Side-chain changes in a nanobody against a TetR family regulator

The target is a TetR family transcriptional regulator C-terminal domain-containing protein from Actinomycetes: MANLADFDSRPGQVRDALSRQHRDWLALIESELRHAVDAGEIAELDTGLVAFQIDAVLAAANTALRLGDEDAVDKVRRVVDGFLAPPR

The starting binder is a nanobody: QVQLQESGGGLVQAGGSLRLSCAASGHTSRIRTTGWFRQAPGKEREFVGAINLLLDLRSYADSVKDRFTISRDNAKNTVYLEMNNLKPEDTAVYYCAADTYFNRSPPNEKFYDYWGQGTQVTVSS

Predicted structure:
């Protein structure tokens, strides 16, 4: 998300390219979530919503690390694990 | 500072296999994604594949998707590229690269802050 925030006021060509890259990134996460659900590794979930949540948490961790929060990696792991329930 | 060193390149006949290594040293805890790129003579550098080390999320270029596999050994700070069923078109210098951000698109080489010096892979027909 930092890239999109940094370029919101830029010419439309740059913003469109960043938007496509961001959509591709979210699609990669969604695909992996779908594979994990299909393999029985995690419970059924809204892949679009959870991909958004994962991306948002990763973006926050990027900022936290730049600001010296040494716990950011562990926090991200715990938050992401919380999104991913085991199957019943 | 992060330092990356590729190894394992060489000459192999078509249909053969090689495993490349990307050993990281220095501030390795800052590496979030390790990517593999390659450059053939006279061509632009192209994405091969990557692994997000936090999510254990792998991605590959379409041209290598069923033939190449990325794995890692965290104890050795090393990422591997296992290349199977090699073709002459795979001949290139292979580079590993490291991104220190968690959530950036793996194929975009501009997002990688650290690069190895490359290892040559040559596939003869």
């Amino acid at each position: 998300m930092a890239n999109l925030a940094d370029f919101d006021s830029r010419p439309g060509q740059v913003r469109d390219a960043l938007s496509r890259q961001h959509r591709d990134w979210l699609a990669l996460i969604e695909s992996e979530l779908r594979h994990a659900v299909d393999a029985g590794e995690i419970a059924e979930l809204d892949t679009g919503l959870v991909a958004f949540q994962i991306d948002a948490v990763l973006a926050a961790a990027n900022t936290a690390l730049r600001l010296g929060d040494e716990d950011a990696v562990d926090k991200v792991r715990r938050v992401v694990d919380g999104f991913l329930a085991p199957p019943r | 500072q992060v330092q990356l060193q590729e190894s394992g390149g060489g000459l192999v006949q078509a249909g053969g296999s090689l495993r490349l290594s990307c050993a990281a040293s220095g501030h390795t805890s800052r590496i979030r994604t390790t990517g593999w790129f390659r450059q053939a003579p006279g061509k632009e550098r192209e994405f091969v594949g990557a692994i997000n080390l936090l999510l254990d999320l792998r991605s590959y270029a379409d041209s290598v998707k069923d033939r190449f596999t990325i794995s890692r050994d965290n104890a050795k700070n090393t990422v591997y590229l296992e290349m199977n069923n090699l073709k002459p078109e795979d001949t290139a210098v292979y580079y590993c690269a490291a991104d220190t951000y968690f959530n950036r698109s793996p194929p975009n080489e501009k997002f990688y802050d650290y690069w190895g010096q490359g290892t040559q892979v040559t596939v003869s027909s």

The site is helical, with hydrophobic target residues such as W25, L28, I54, L58 and L65 alongside polar Q21, D55 and N62. The binder meets it mainly through CDR2 and CDR3. Numbering runs sequentially along each chain, without an antibody scheme. All structures and outcomes here are computed, and none has been measured. Each candidate is made from, and compared with, the best design so far, called the reference.

Due to L55D, the predicted interaction is severely undermined. In CDR2, L55 rests against target I54, while the aspartate variant has no reliable pose. Placing a charge against a hydrophobic surface is the likely cost, and leucine stays.

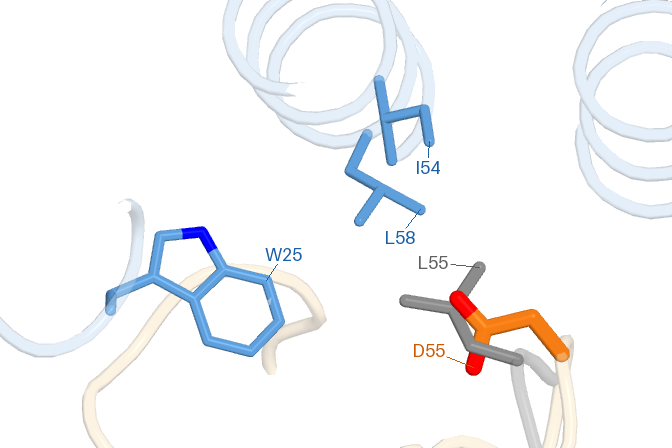
L55D near target W25, I54 and L58, with the old side chain gray, the new one orange and target residues blue. Each close-up shows one of several predicted models, with close polar atoms joined by dashes; the text follows the consensus of the predictions, so the two can differ.

The binder with R58N is predicted to roughly match the reference. This CDR2 arginine only grazes target L28 and E32, and asparagine makes no lasting contact, so the position seems peripheral. Binder F102 also loses target V73. The change is not kept.

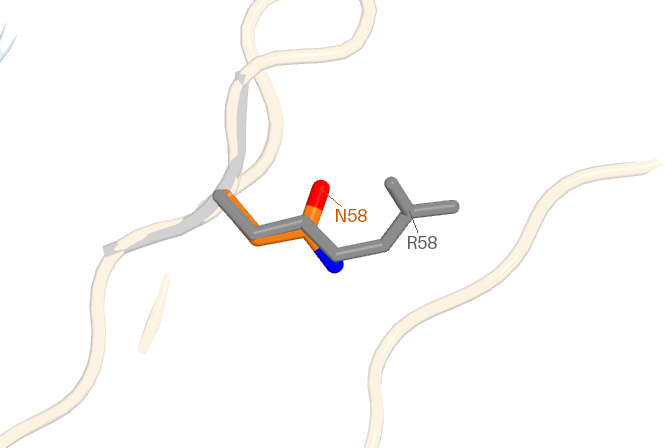
R58N, with no target residue close enough to draw.

In the L55F variant, predicted recognition of the target is poorer than in the reference. Leucine's contact with target I54 gives way to an uncertain pose. Phenylalanine is also hydrophobic, which suggests that size or shape matters here too. L55 remains.

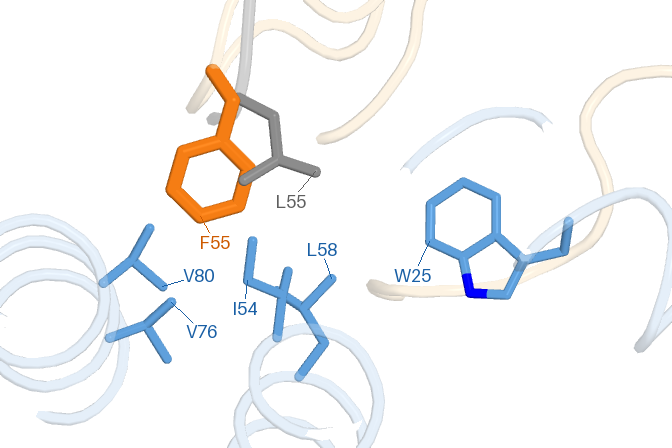
L55F with target W25, I54, L58, V76 and V80.

S105Y is expected to strengthen the complex. In CDR3, serine hardly reaches target Q21, whereas tyrosine lies against target D24 and W25. The larger ring probably covers surface that serine leaves exposed. This candidate becomes the reference.

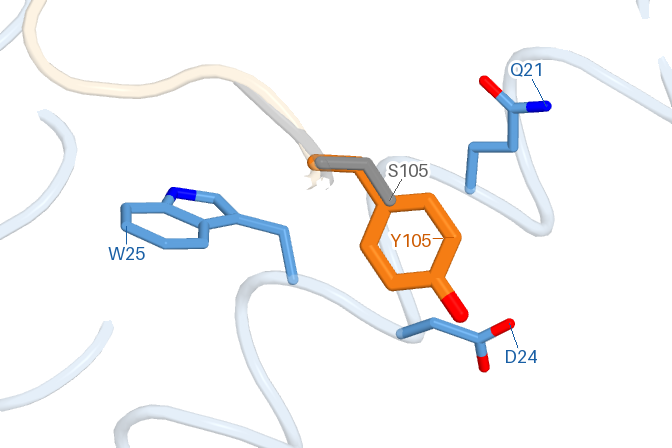
S105Y with target Q21, D24 and W25.

With F102Y, the modelled interaction is essentially undisturbed. Either ring at this CDR3 position contacts target L58, A61, N62 and L65, and the backbone hydrogen bond to N62 persists. Binder R32 gains target L65, but the hydroxyl brings no evident benefit, and F102 stays.

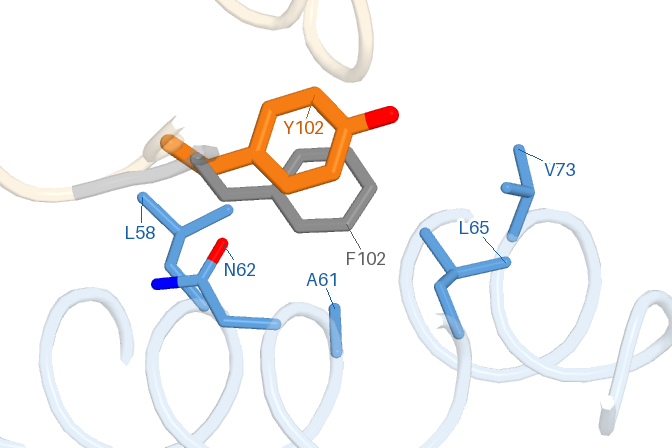
F102Y with target L58, A61, N62, L65 and V73.

The binder with F102E is computed to bind about as well as the reference. Glutamate gives up the ring's packing and the backbone bond, merely brushing target N62 and R66. Hydrogen bonds from binder N103 and N108 to target D55 and Q21 also disappear. New ones may compensate, linking binder R32 to target N62 and the backbones of binder L53 and Y101 to target R77 and R66, respectively. The change is not adopted.

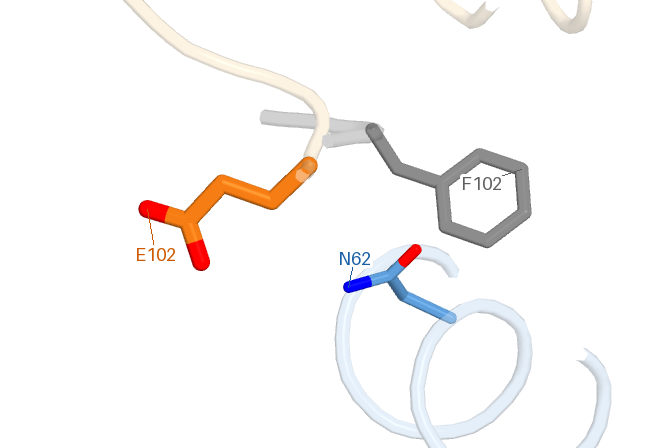
F102E with target N62, the old binder laid onto the new pose.

In the N103W variant, predicted recognition is far poorer. N103 in CDR3 sits against target W25 and L58 and hydrogen-bonds to target D55 and N62. Tryptophan yields no dependable pose, plausibly because it is too bulky and cannot reproduce the amide's bonding. N103 is retained.

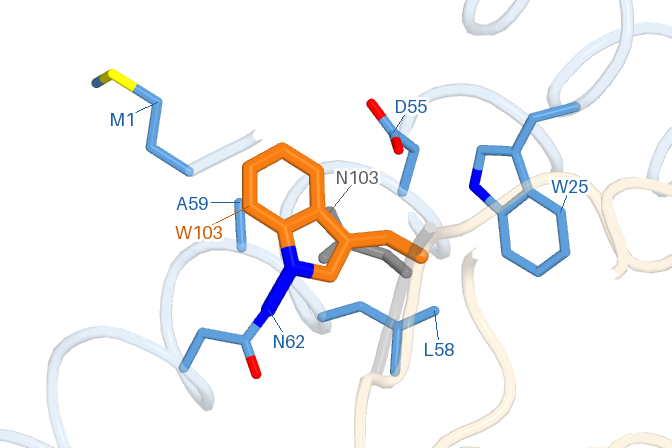
N103W with target W25, D55, L58, A59 and N62.

L54V is expected to make the complex stronger. Leucine in CDR2 touches target L58, V76 and R77, while the shorter valine keeps only V76. The contacts do not explain the gain. V54 joins Y105 in the reference.

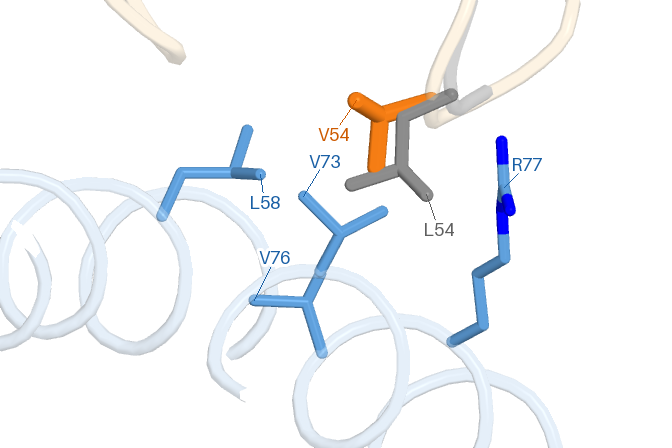
L54V with target L58, V73, V76 and R77.

Due to S59V+P106I, the predicted interaction is weakened. V59 in CDR2 still meets target L28, and I106 in CDR3 still meets target W25 and L28, but binder L57 loses target W25 and I29. Removing proline's rigidity or adding branched side chains may disturb the fit. Neither change can be blamed alone, and both are dropped.

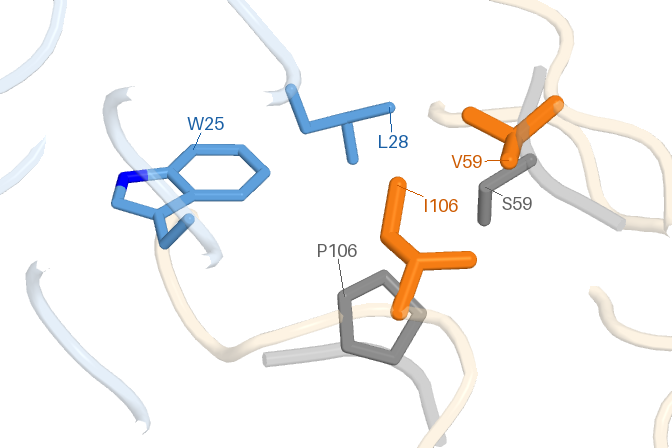
S59V+P106I with target W25 and L28.

The binder with N52H is predicted to outbind the reference. This CDR2 asparagine only skims target W25, whereas histidine packs against it, although binder L57 loses its own contact there. A ring may suit the tryptophan surface better than a small amide. H52 is carried forward.

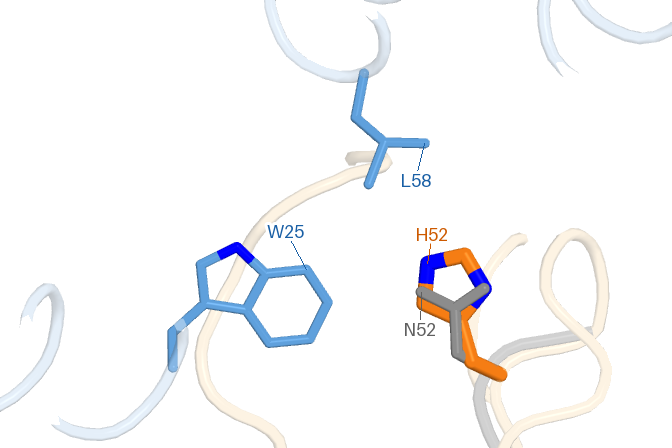
N52H with target W25 and L58.

In the Y101T+N103Y variant, modelled recognition is much poorer. In the reference, Y101 in CDR3 leans on target N62, and binder N103 bonds to target D55 and N62. The variant cannot be placed with confidence. The result echoes N103W and suggests that large rings fit badly at 103, though Y101T may contribute. Neither is kept.

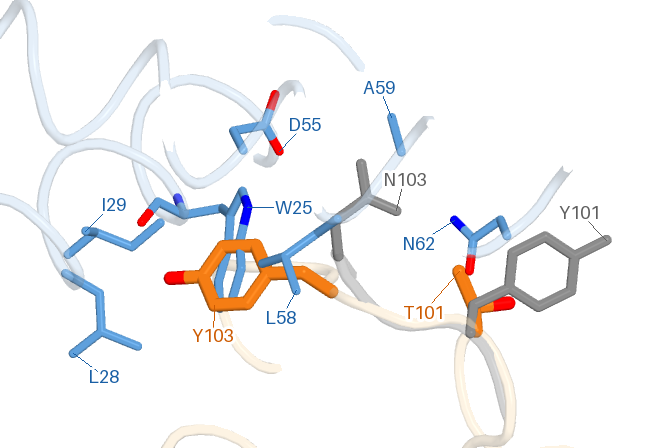
Y101T+N103Y laid onto the earlier design's pose, with target residues including W25, D55, L58 and N62.

R32F+F102A is expected to strengthen the complex. In CDR1, F32 settles against target L65 and V73, which arginine scarcely reaches. A102 gives up those same residues and target A61, but keeps target L58 and the backbone bond to target N62. Binder H52 also gains target L58. One loop's ring appears to take over a hydrophobic patch from the other's, although neither change is tested alone. Both enter the reference.

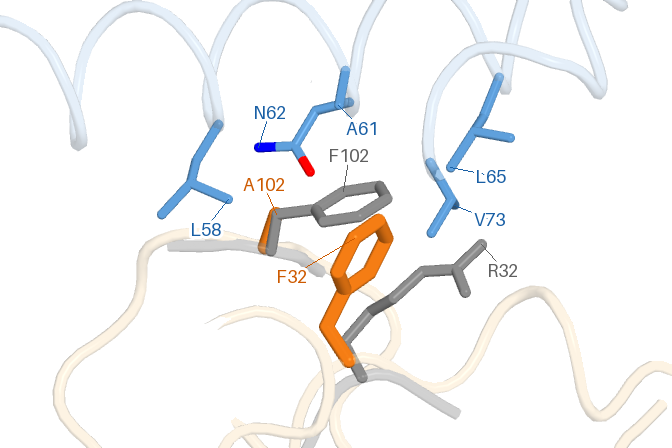
R32F+F102A with target L58, A61, N62, L65 and V73.

With Y101F, the predicted interaction is about the same. The ring still rests on target N62 and now also touches target R66, suggesting that the hydroxyl is dispensable. The reference keeps Y101.

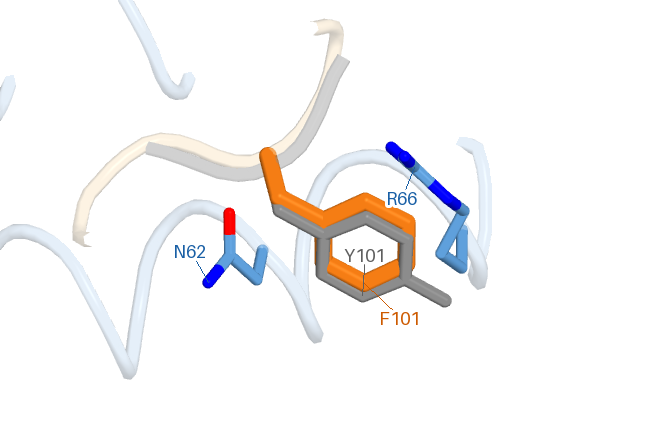
Y101F with target N62 and R66.

The binder with H52R+V54Y is predicted to fall far short of the reference. R52 keeps target W25, loses target L58 and forms a salt bridge with target E32. Y54 presses on target V73 and R77, which valine by now only brushes. Binder L57 gains target L33 and L84, and binder R58 pairs with target E41. However, binder L55 loses target I54, binder Y101 loses target N62, and binder N103 loses its bond to target D55. The larger side chains may together pull the binder from its central contacts, and both are discarded.

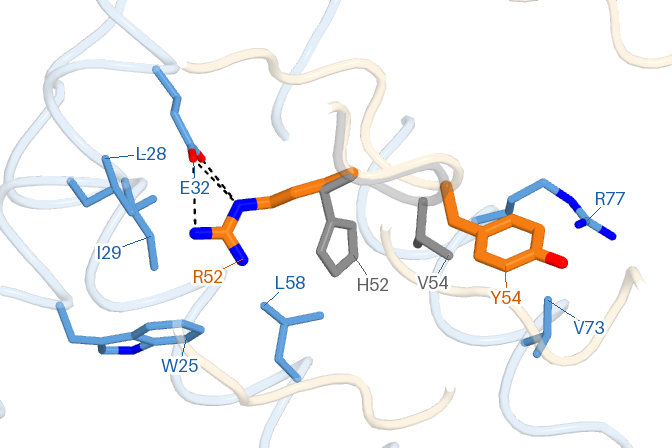
H52R+V54Y with target residues including W25, E32, L58, V73 and R77, the old binder laid onto the new pose.

In the S29I+Y101S variant, computed recognition is far poorer. Position 29 in CDR1 trades a faint touch on target V73 for a backbone hydrogen bond to target R77, and S101 replaces ring packing on target N62 with a backbone bond. The pose shifts, and binder F32, V54 and A102 gain target V76, R77 and A61, respectively. Binder L55 and A102 leave target L58, and A102 loses its bond to target N62. Losing the ring at 101 may matter, but S29I could share the blame. The reference stands.

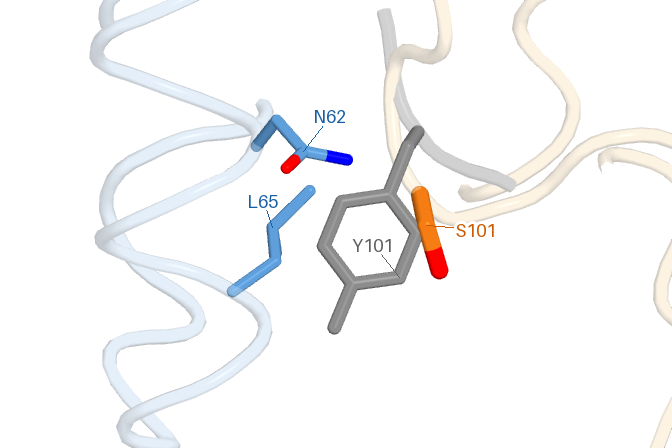
Y101S with target N62 and L65, the old binder laid onto the new pose.

K110A is expected to leave the strength of the complex about unchanged. Neither side chain at this CDR3 position holds a steady contact with the target, which probably accounts for the tolerance. Binder V54 gains target R77, but the change is not kept.

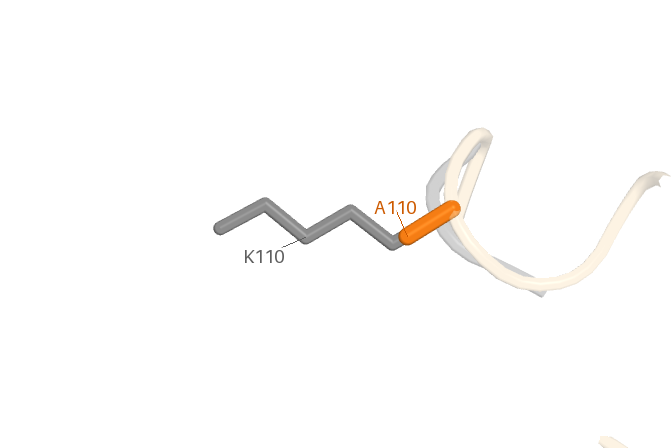
K110A, with no target residue near enough to draw.

Due to A102G, the predicted interaction is undermined. Alanine's packing on target L58 and backbone bond to target N62 give way to glancing contact with target W25 and L58. Binder N103 loses target D55 and L58, and binder F32 exchanges target V73 for L58. Binder V54 gains target V76, and binder T100 bonds to target R66. Since earlier candidates tolerate very different side chains at 102, glycine's flexibility is a plausible cause. A102 stays.

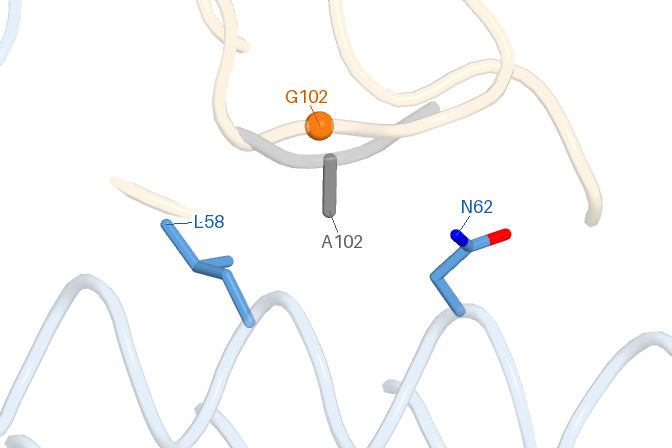
A102G with target L58 and N62.

The best design carries R32F+N52H+L54V+F102A+S105Y, has a confidently modelled interface and is predicted to bind far better than the start: QVQLQESGGGLVQAGGSLRLSCAASGHTSRIFTTGWFRQAPGKEREFVGAIHLVLDLRSYADSVKDRFTISRDNAKNTVYLEMNNLKPEDTAVYYCAADTYANRYPPNEKFYDYWGQGTQVTVSS

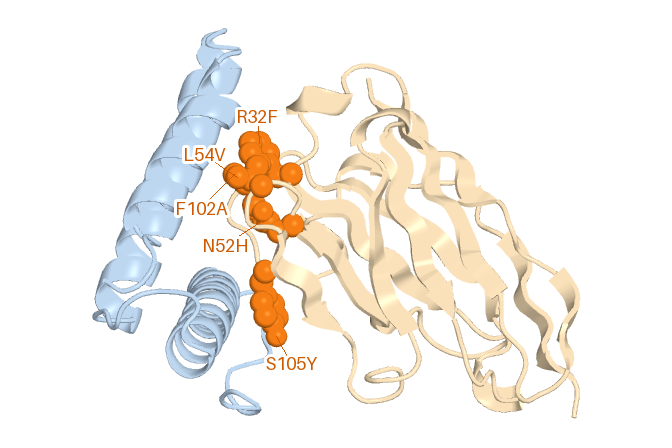
The final complex, with the target pale blue, the binder pale orange and side chains that differ from the start as orange spheres.

The predictions favor a binder that covers target W25 and L58 while hydrogen-bonding to target D55 and N62. Asparagine at binder position 103 does both, and leucine at 55 fits against target W25, I54, L58 and V80. Rings are favored around them: H52 and Y105 on target W25, tyrosine or phenylalanine at 101 on target N62, and F32, paired with A102, on target L65 and V73. Valine is preferred to leucine at binder position 54. Binder L57, P106 and N108 complete the interface, while binder positions 58 and 110 tolerate the changes tried.

The predictions argue against aspartate or phenylalanine at binder position 55, large rings at 103 and glycine at 102. They also disfavor S59V+P106I, H52R+V54Y and S29I+Y101S, each judged only as a pair. New salt bridges or hydrogen bonds do not by themselves signal better predicted binding when central contacts are lost.